The surface this binder covers is a largely nonpolar sheet of strands, with the loops beside it and a stretch near the end of the chain, on the type I-E CRISPR-associated endoribonuclease Cas2e from Succinatimonas hippei. Every structure and binding outcome here is a computer prediction, and none has been measured.

The target sequence: MVVLISKNIPDAVRGKLKLWFIEIHPGIFVSSVKDFCAEKIIDYIWTYCTSDSELIAIRDTNKSPFYKVREKSLKPSPFIDFCGLKLINKSSG

The starting design, a 90-residue minibinder: DNSATFFIPRKGQVLFIAATEIGDGWRLSIFLIEKISEDKLKIYPAEIIISKKEFEKIIELMKNEPDKLFDALVELLKEGDVKEFEFILN

Backbone model:
Amino acid sequence: MVVLISKNIPDAVRGKLKLWFIEIHPGIFVSSVKDFCAEKIIDYIWTYCTSDSELIAIRDTNKSPFYKVREKSLKPSPFIDFCGLKLINKSSG
Amino acid sequence: DNSATFFIPRKGQVLFIAATEIGDGWRLSIFLIEKISEDKLKIYPAEIIISKKEFEKIIELMKNEPDKLFDALVELLKEGDVKEFEFILN
């Protein structure tokens, strides 16, 4: 299982993601793809992203804690670690 | 105009919250994504509108008692609608 949280993904990249993922909410993609396929797909999609693009991948794993989180961004990202959880804060304005 | 995205990963589960400030309150789009098998996922969606005070309580719970928040939201979501997805390669 892979959950992608995305920001500023070009429409062409969004179309490629839909080959493997279902967009359940704007910028949120889910799939049953396995870990090694997920990593290759994420790396492939990232090559078409812009400098404003961000991706967070949450993958299930077979070792404790049974998930892994990966971030891809060209900007310093203000992730907030919250009791072992990954949080994304967005503010507009 | 403020927005925030939160997630809580667990074994075979991700709880996701997309929060958007609207007037004097917040709109929360809440999803539990649950792995059923190698090719099948269940997604439990909900949308609620809460006050600023209620949102601050949710943030406090995420900081201090995230497992309590997770369990409470999962229980609530499983009482509602569910969407099931099976992934098939072409």

Each variant is built from and compared with the incumbent, the best design so far. Target residues are marked as such, and all others are the binder's.

If the A18S+F87H variant were made, would it lose grip on the target? No, its predicted grip stays about the same. Ser18, in strand 2, adds a hydrogen bond to target His25, while loop residue His87 gives up the phenylalanine's packing against target Ile22, Ser31 and Ser32. The two effects may cancel, and the starting design stays.

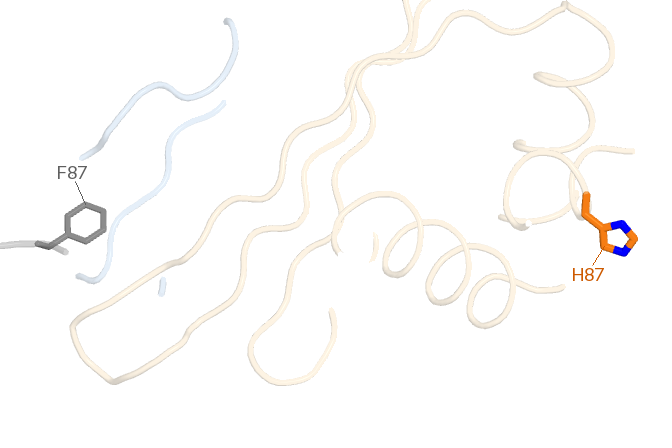
F87H, with the old binder laid onto the new pose, has no target residue near enough to draw; close-ups show old side chains gray, new ones orange and target residues blue. Dashes in these pictures mark polar contacts in a single prediction; the text counts only contacts that most of the models share.

Does D1S+F7Y bring about stronger binding than the incumbent's? Yes, stronger binding is predicted, and both mutations are carried forward. In strand 1, Tyr7 keeps the phenylalanine's contacts with target Ile5, Ile56, Ile58, Val69 and Lys86 and also reaches target Gly84. An aromatic ring suits this mostly greasy patch. Position 1 only grazes the target either way, but neither mutation can be credited alone.

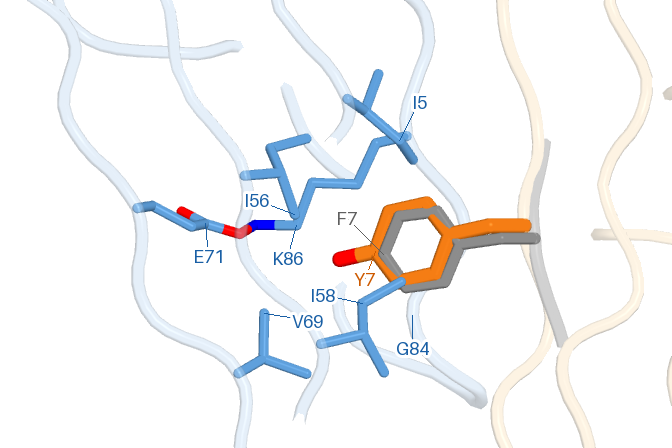
F7Y among target Ile5, Ile56, Ile58, Val69 and Gly84.

Say we engineer Y7F+I8M into the binder. Gain, loss, or no real change in binding? No real change is predicted, so the incumbent stays. Phe7 holds the same nonpolar cluster, trading target Gly84 and Lys86 for Leu87, and position 8 has no lasting contact before or after. The ring seems to matter more than its hydroxyl.

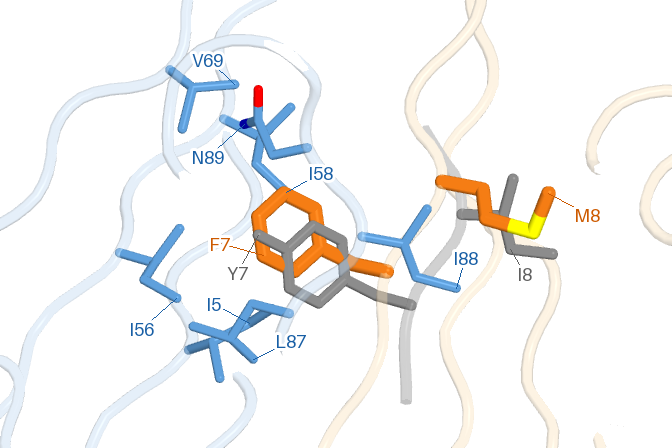
Y7F+I8M with target Ile5, Ile56, Ile58, Val69 and Leu87.

Would the G12F+L41M variant lose grip on the target? Yes, its predicted grip loosens greatly. Loop residue Phe12 only brushes the target. In strand 4, Met41 keeps the leucine's contacts with target Met1 and Val30 but loses target Ser31, and Glu38's salt bridge to target Lys34 disappears. Branched leucine may fit better than flexible methionine, though replacing a loop glycine could also strain the backbone.

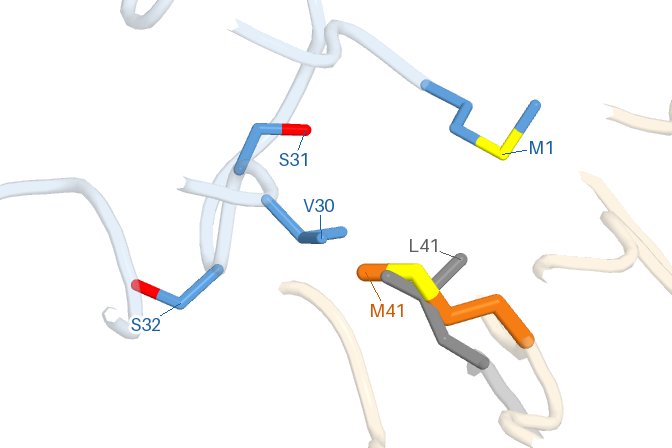
L41M beside target Met1, Val30, Ser31 and Ser32.

Does R10N+K35S strengthen binding? No, predicted binding weakens sharply, and the binder can no longer be placed reliably. In the incumbent, Lys35 of strand 3 lies against target Met1 and forms a salt bridge with target Asp60, whereas Arg10 just skims target Tyr67. Serine is short and uncharged, so losing that bridge is the likelier cause.

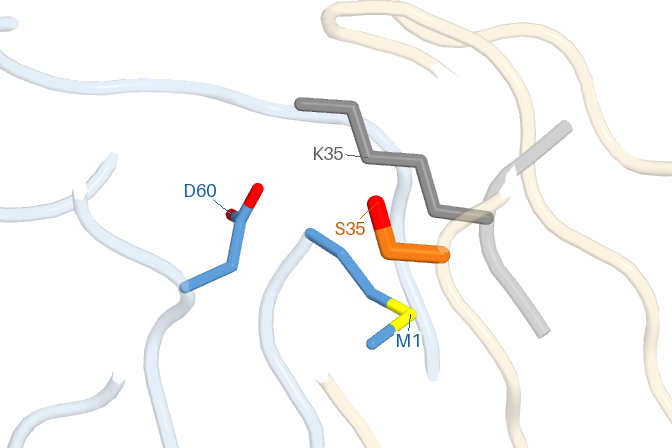
K35S, laid onto the earlier design's pose, with target Met1 and Asp60.

Suppose we introduce F6H+F31M. Gain, loss, or no real change? A large predicted loss. The binder shifts, and position 6 in strand 1 moves from target Leu87 to Phe79. Met31, in strand 3, still meets target Ile24 and His25, but Glu38's salt bridge is lost. Either phenylalanine may help seat the binder in a way that polar histidine or flexible methionine cannot.

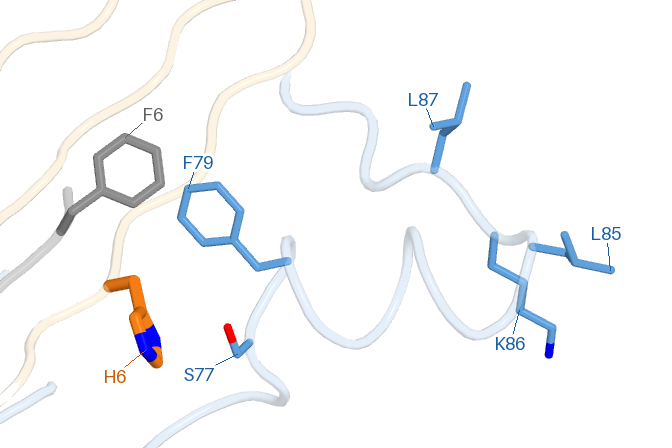
F6H near target Phe79, Leu85 and Leu87.

If the P9S+K63E variant were made, would its grip loosen? Yes, it is predicted to loosen greatly. Ser9, in strand 1, touches target Tyr67 as proline does, while Glu63, in helix 1, loses the lysine's packing against target Phe82. Proline's rigid, nonpolar ring goes along with that packing, so this pair cannot separate the causes.

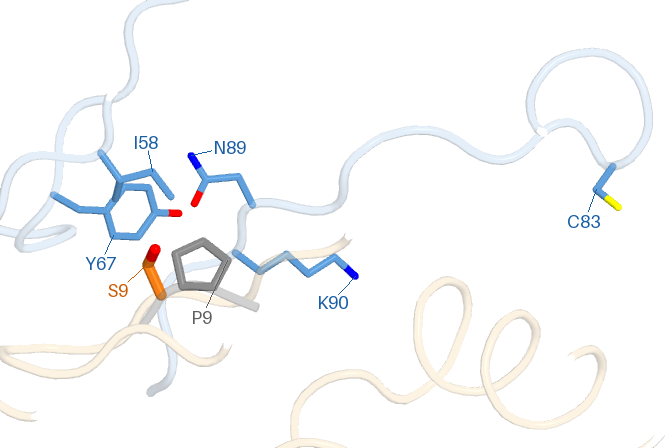
P9S with target Ile58, Tyr67 and Cys83.

Does F16Y+A18L bind more strongly than the incumbent? No, predicted binding is far weaker. Both strand 2 positions keep their partners: residue 16 rests on target Ile5 and Ile28, and residue 18 hardly reaches target His25. Elsewhere, Tyr7 loses target Val69 and Phe85 loses target Ile22. Extra bulk, or a hydroxyl among isoleucines, may disturb how the sheets meet.

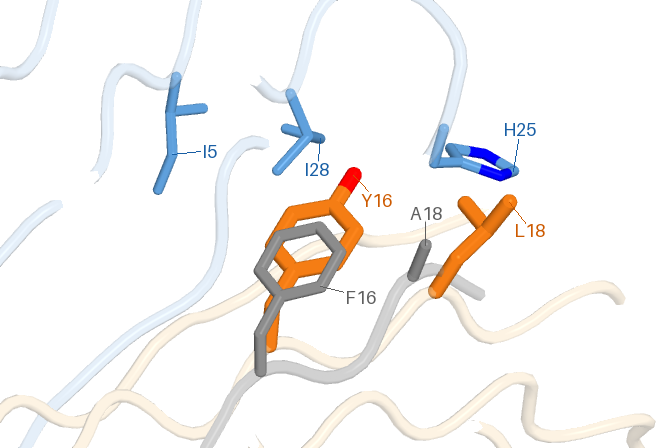
F16Y+A18L facing target Ile5, His25 and Ile28.

Say we build in E34Q+N64W. Does binding gain, lose, or hold level? It is predicted to hold about level, and neither mutation is kept. Position 34, in strand 3, remains at the fringe of target Met1. Trp64 gives helix 1 a contact with target Phe82 that asparagine lacks, so an added contact need not mean a better design.

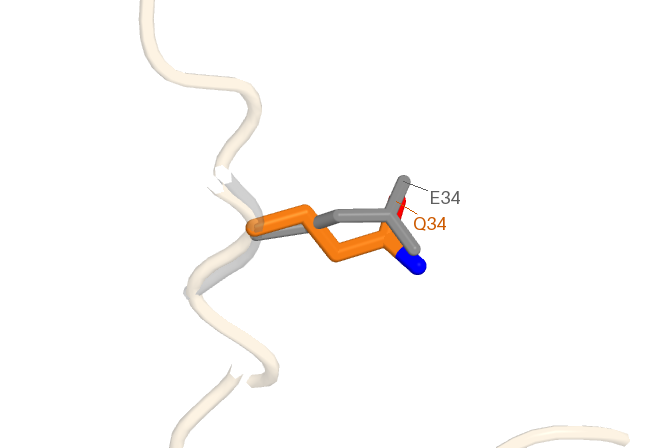
E34Q, with no target residue close enough to draw.

Would a K11F+L41M variant lose its grip? Yes, the modelled grip is much looser. Loop residue 11 still leans on target Phe66. Met41 keeps all the leucine's partners and adds target Ser32, although Phe31 loses target Ile24. These contacts hardly explain so large a drop. L41M now appears in two poor variants, which casts suspicion on it without isolating it.

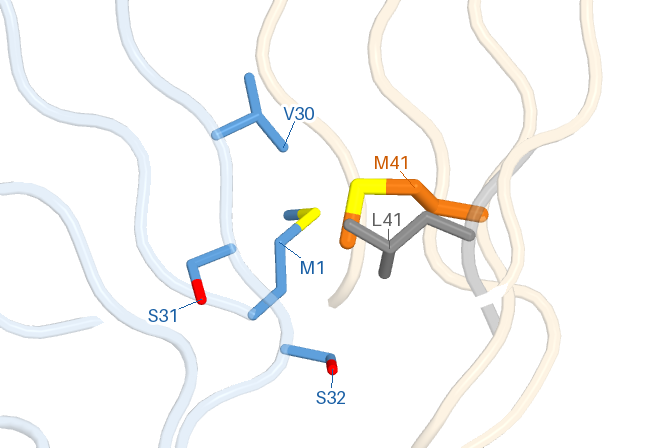
L41M against target Met1, Val30, Ser31 and Ser32.

Does F16V+S29H bring about stronger binding? Yes, predicted binding is stronger, and this variant becomes the incumbent. The smaller Val16 keeps target Ile5 and releases target Ile28. In strand 3, His29 settles against target His25, which serine scarcely reaches. Less bulk at one spot and more reach at another may bring the sheets together better, though the credit cannot be divided.

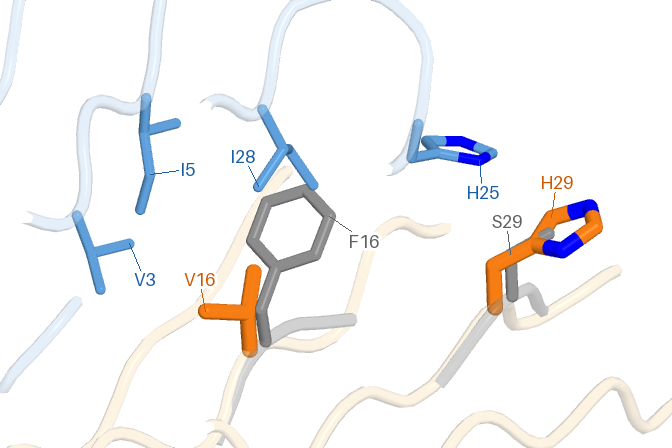
F16V+S29H with target Val3, Ile5, His25 and Ile28.

Say we engineer in F55W+K63S. Gain, loss, or no real change? No real change is computed, and the incumbent stays. Trp55 loses the phenylalanine's contact with target Phe79, and Ser63 retains only a trace of the lysine's contact with target Phe82. These helix 1 contacts seem dispensable, unless Glu38's new packing against target Lys34 compensates.

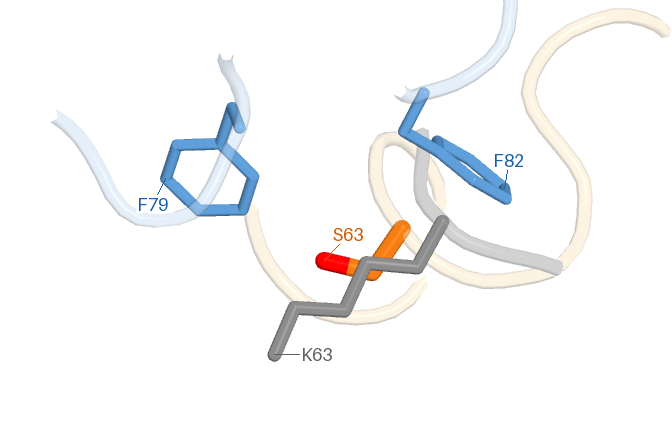
K63S near target Phe79 and Phe82.

If the S1D+K63E variant were made, would it lose grip? No, its expected grip is about the same, and it is not adopted. The binder shifts, Asp1 lacks the backbone hydrogen bonds that Ser1 now makes to target Ser91, and Glu63 leaves target Phe82. Tolerance of K63E here points to P9S in the earlier loss, although the surrounding design differs.

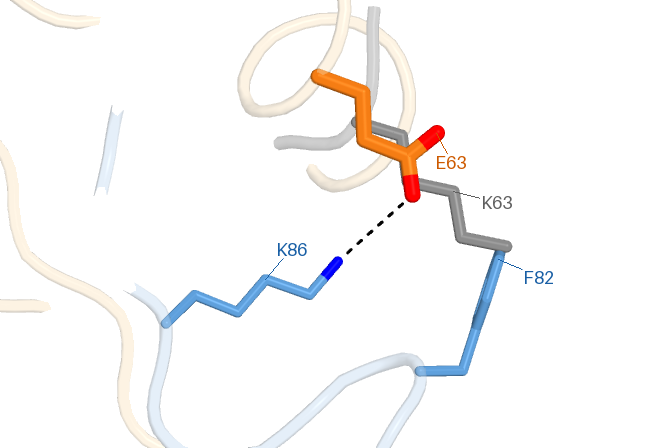
K63E with target Phe82 and Lys86.

Does N2K+K11H improve on the incumbent's binding? No, predicted binding roughly matches it, so nothing is carried forward. Lys2 gives up only the asparagine's faint contacts with target Asn89 and Lys90. His11 lies against target Phe66 as lysine does, suggesting that this contact accepts either a ring or a long aliphatic chain.

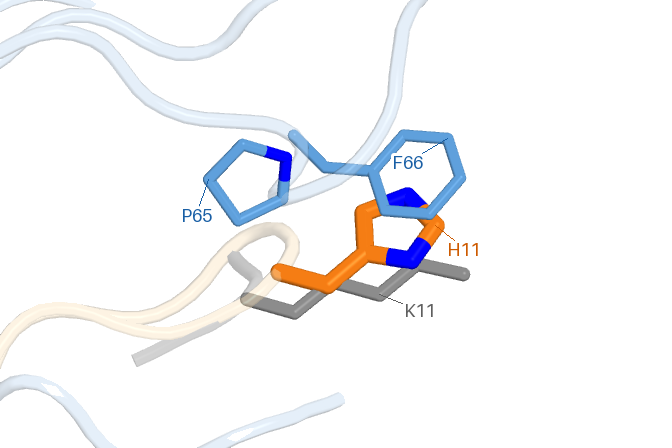
K11H beside target Pro65 and Phe66.

Suppose the binder receives N2G+P9F. Gain, loss, or no real change? A predicted loss. Phe9 keeps target Tyr67 and exchanges target Cys83 for Ile58 and Val69, while Lys63 slips off target Phe82. Gly2 makes no lasting contact and may loosen strand 1. Both variants lacking Pro9 fare worse, hinting that its shape matters more than added surface.

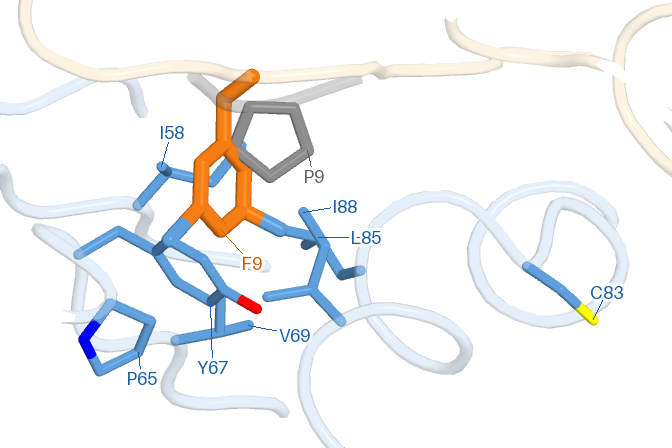
P9F among target Ile58, Tyr67, Val69 and Cys83.

Would the F6V+H29R variant lose grip on the target? No, its predicted grip is little changed, and the incumbent stays. The binder shifts and Val6 loses the phenylalanine's contacts with target Phe79 and Leu85. Arg29 stays against target His25, now joined by Ala18. A ring therefore seems optional at both mutated positions.

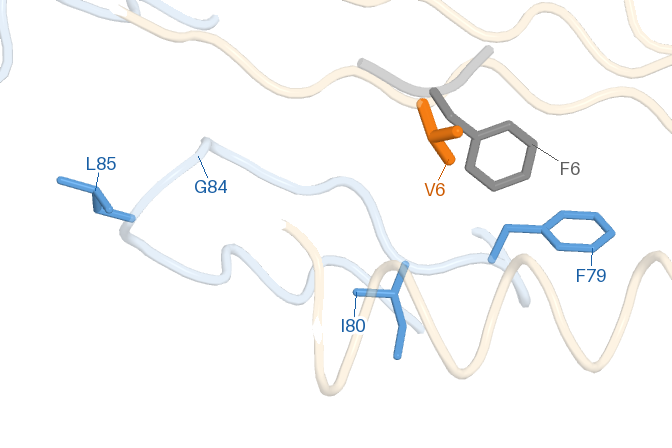
F6V near target Phe79 and Leu85.

Does R10Q+E38R bring about stronger binding? No, predicted binding is about equal, and neither mutation is kept. Position 10 remains peripheral, near target Tyr67. Loop residue Arg38 lies against target Lys34, which the incumbent's glutamate only brushes, but repulsion between the positive charges may offset that packing.

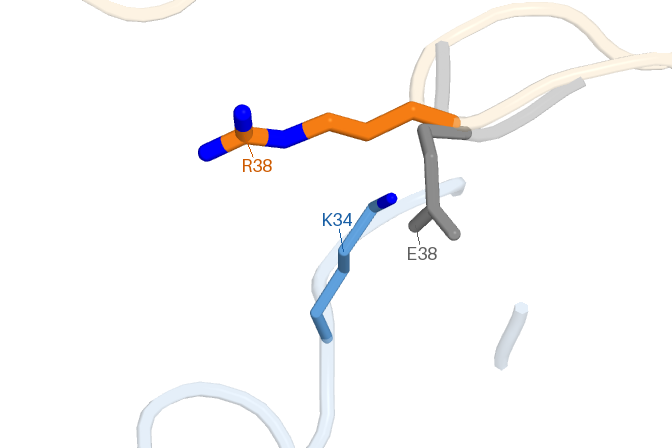
E38R beside target Lys34.

The best design overall carries D1S+F7Y+F16V+S29H. It is predicted to bind far better than the start, with a confidently modelled interface.

Its sequence: SNSATFYIPRKGQVLVIAATEIGDGWRLHIFLIEKISEDKLKIYPAEIIISKKEFEKIIELMKNEPDKLFDALVELLKEGDVKEFEFILN

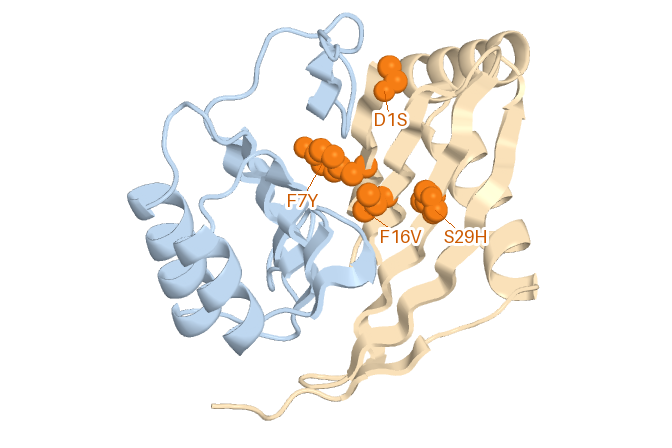
The final complex, with the target pale blue, the binder pale orange and side chains that differ from the start as orange spheres.

The predictions favor a binder whose first strand pairs with the target's backbone, through Ser3, Thr5 and Tyr7 bonding to target Asn89, Leu87 and Gly84. They favor an aromatic ring at position 7 for the patch around target Ile5, Ile56 and Ile58, proline at 9, and lysine at 35 opposite target Asp60. Across the sheet they prefer nonpolar Val14, Phe31, Ile33 and Leu41, and a compact Val16 combined with a residue at 29 long enough to reach target His25. Positions 1, 38, 63 and 64 appear more forgiving.

The predictions argue against enlarging 16 and 18 together, replacing Pro9 or Lys35, putting methionine at 41, and combining His6 with Met31. Each warning rests on paired mutations, so the partner mutation may share the blame.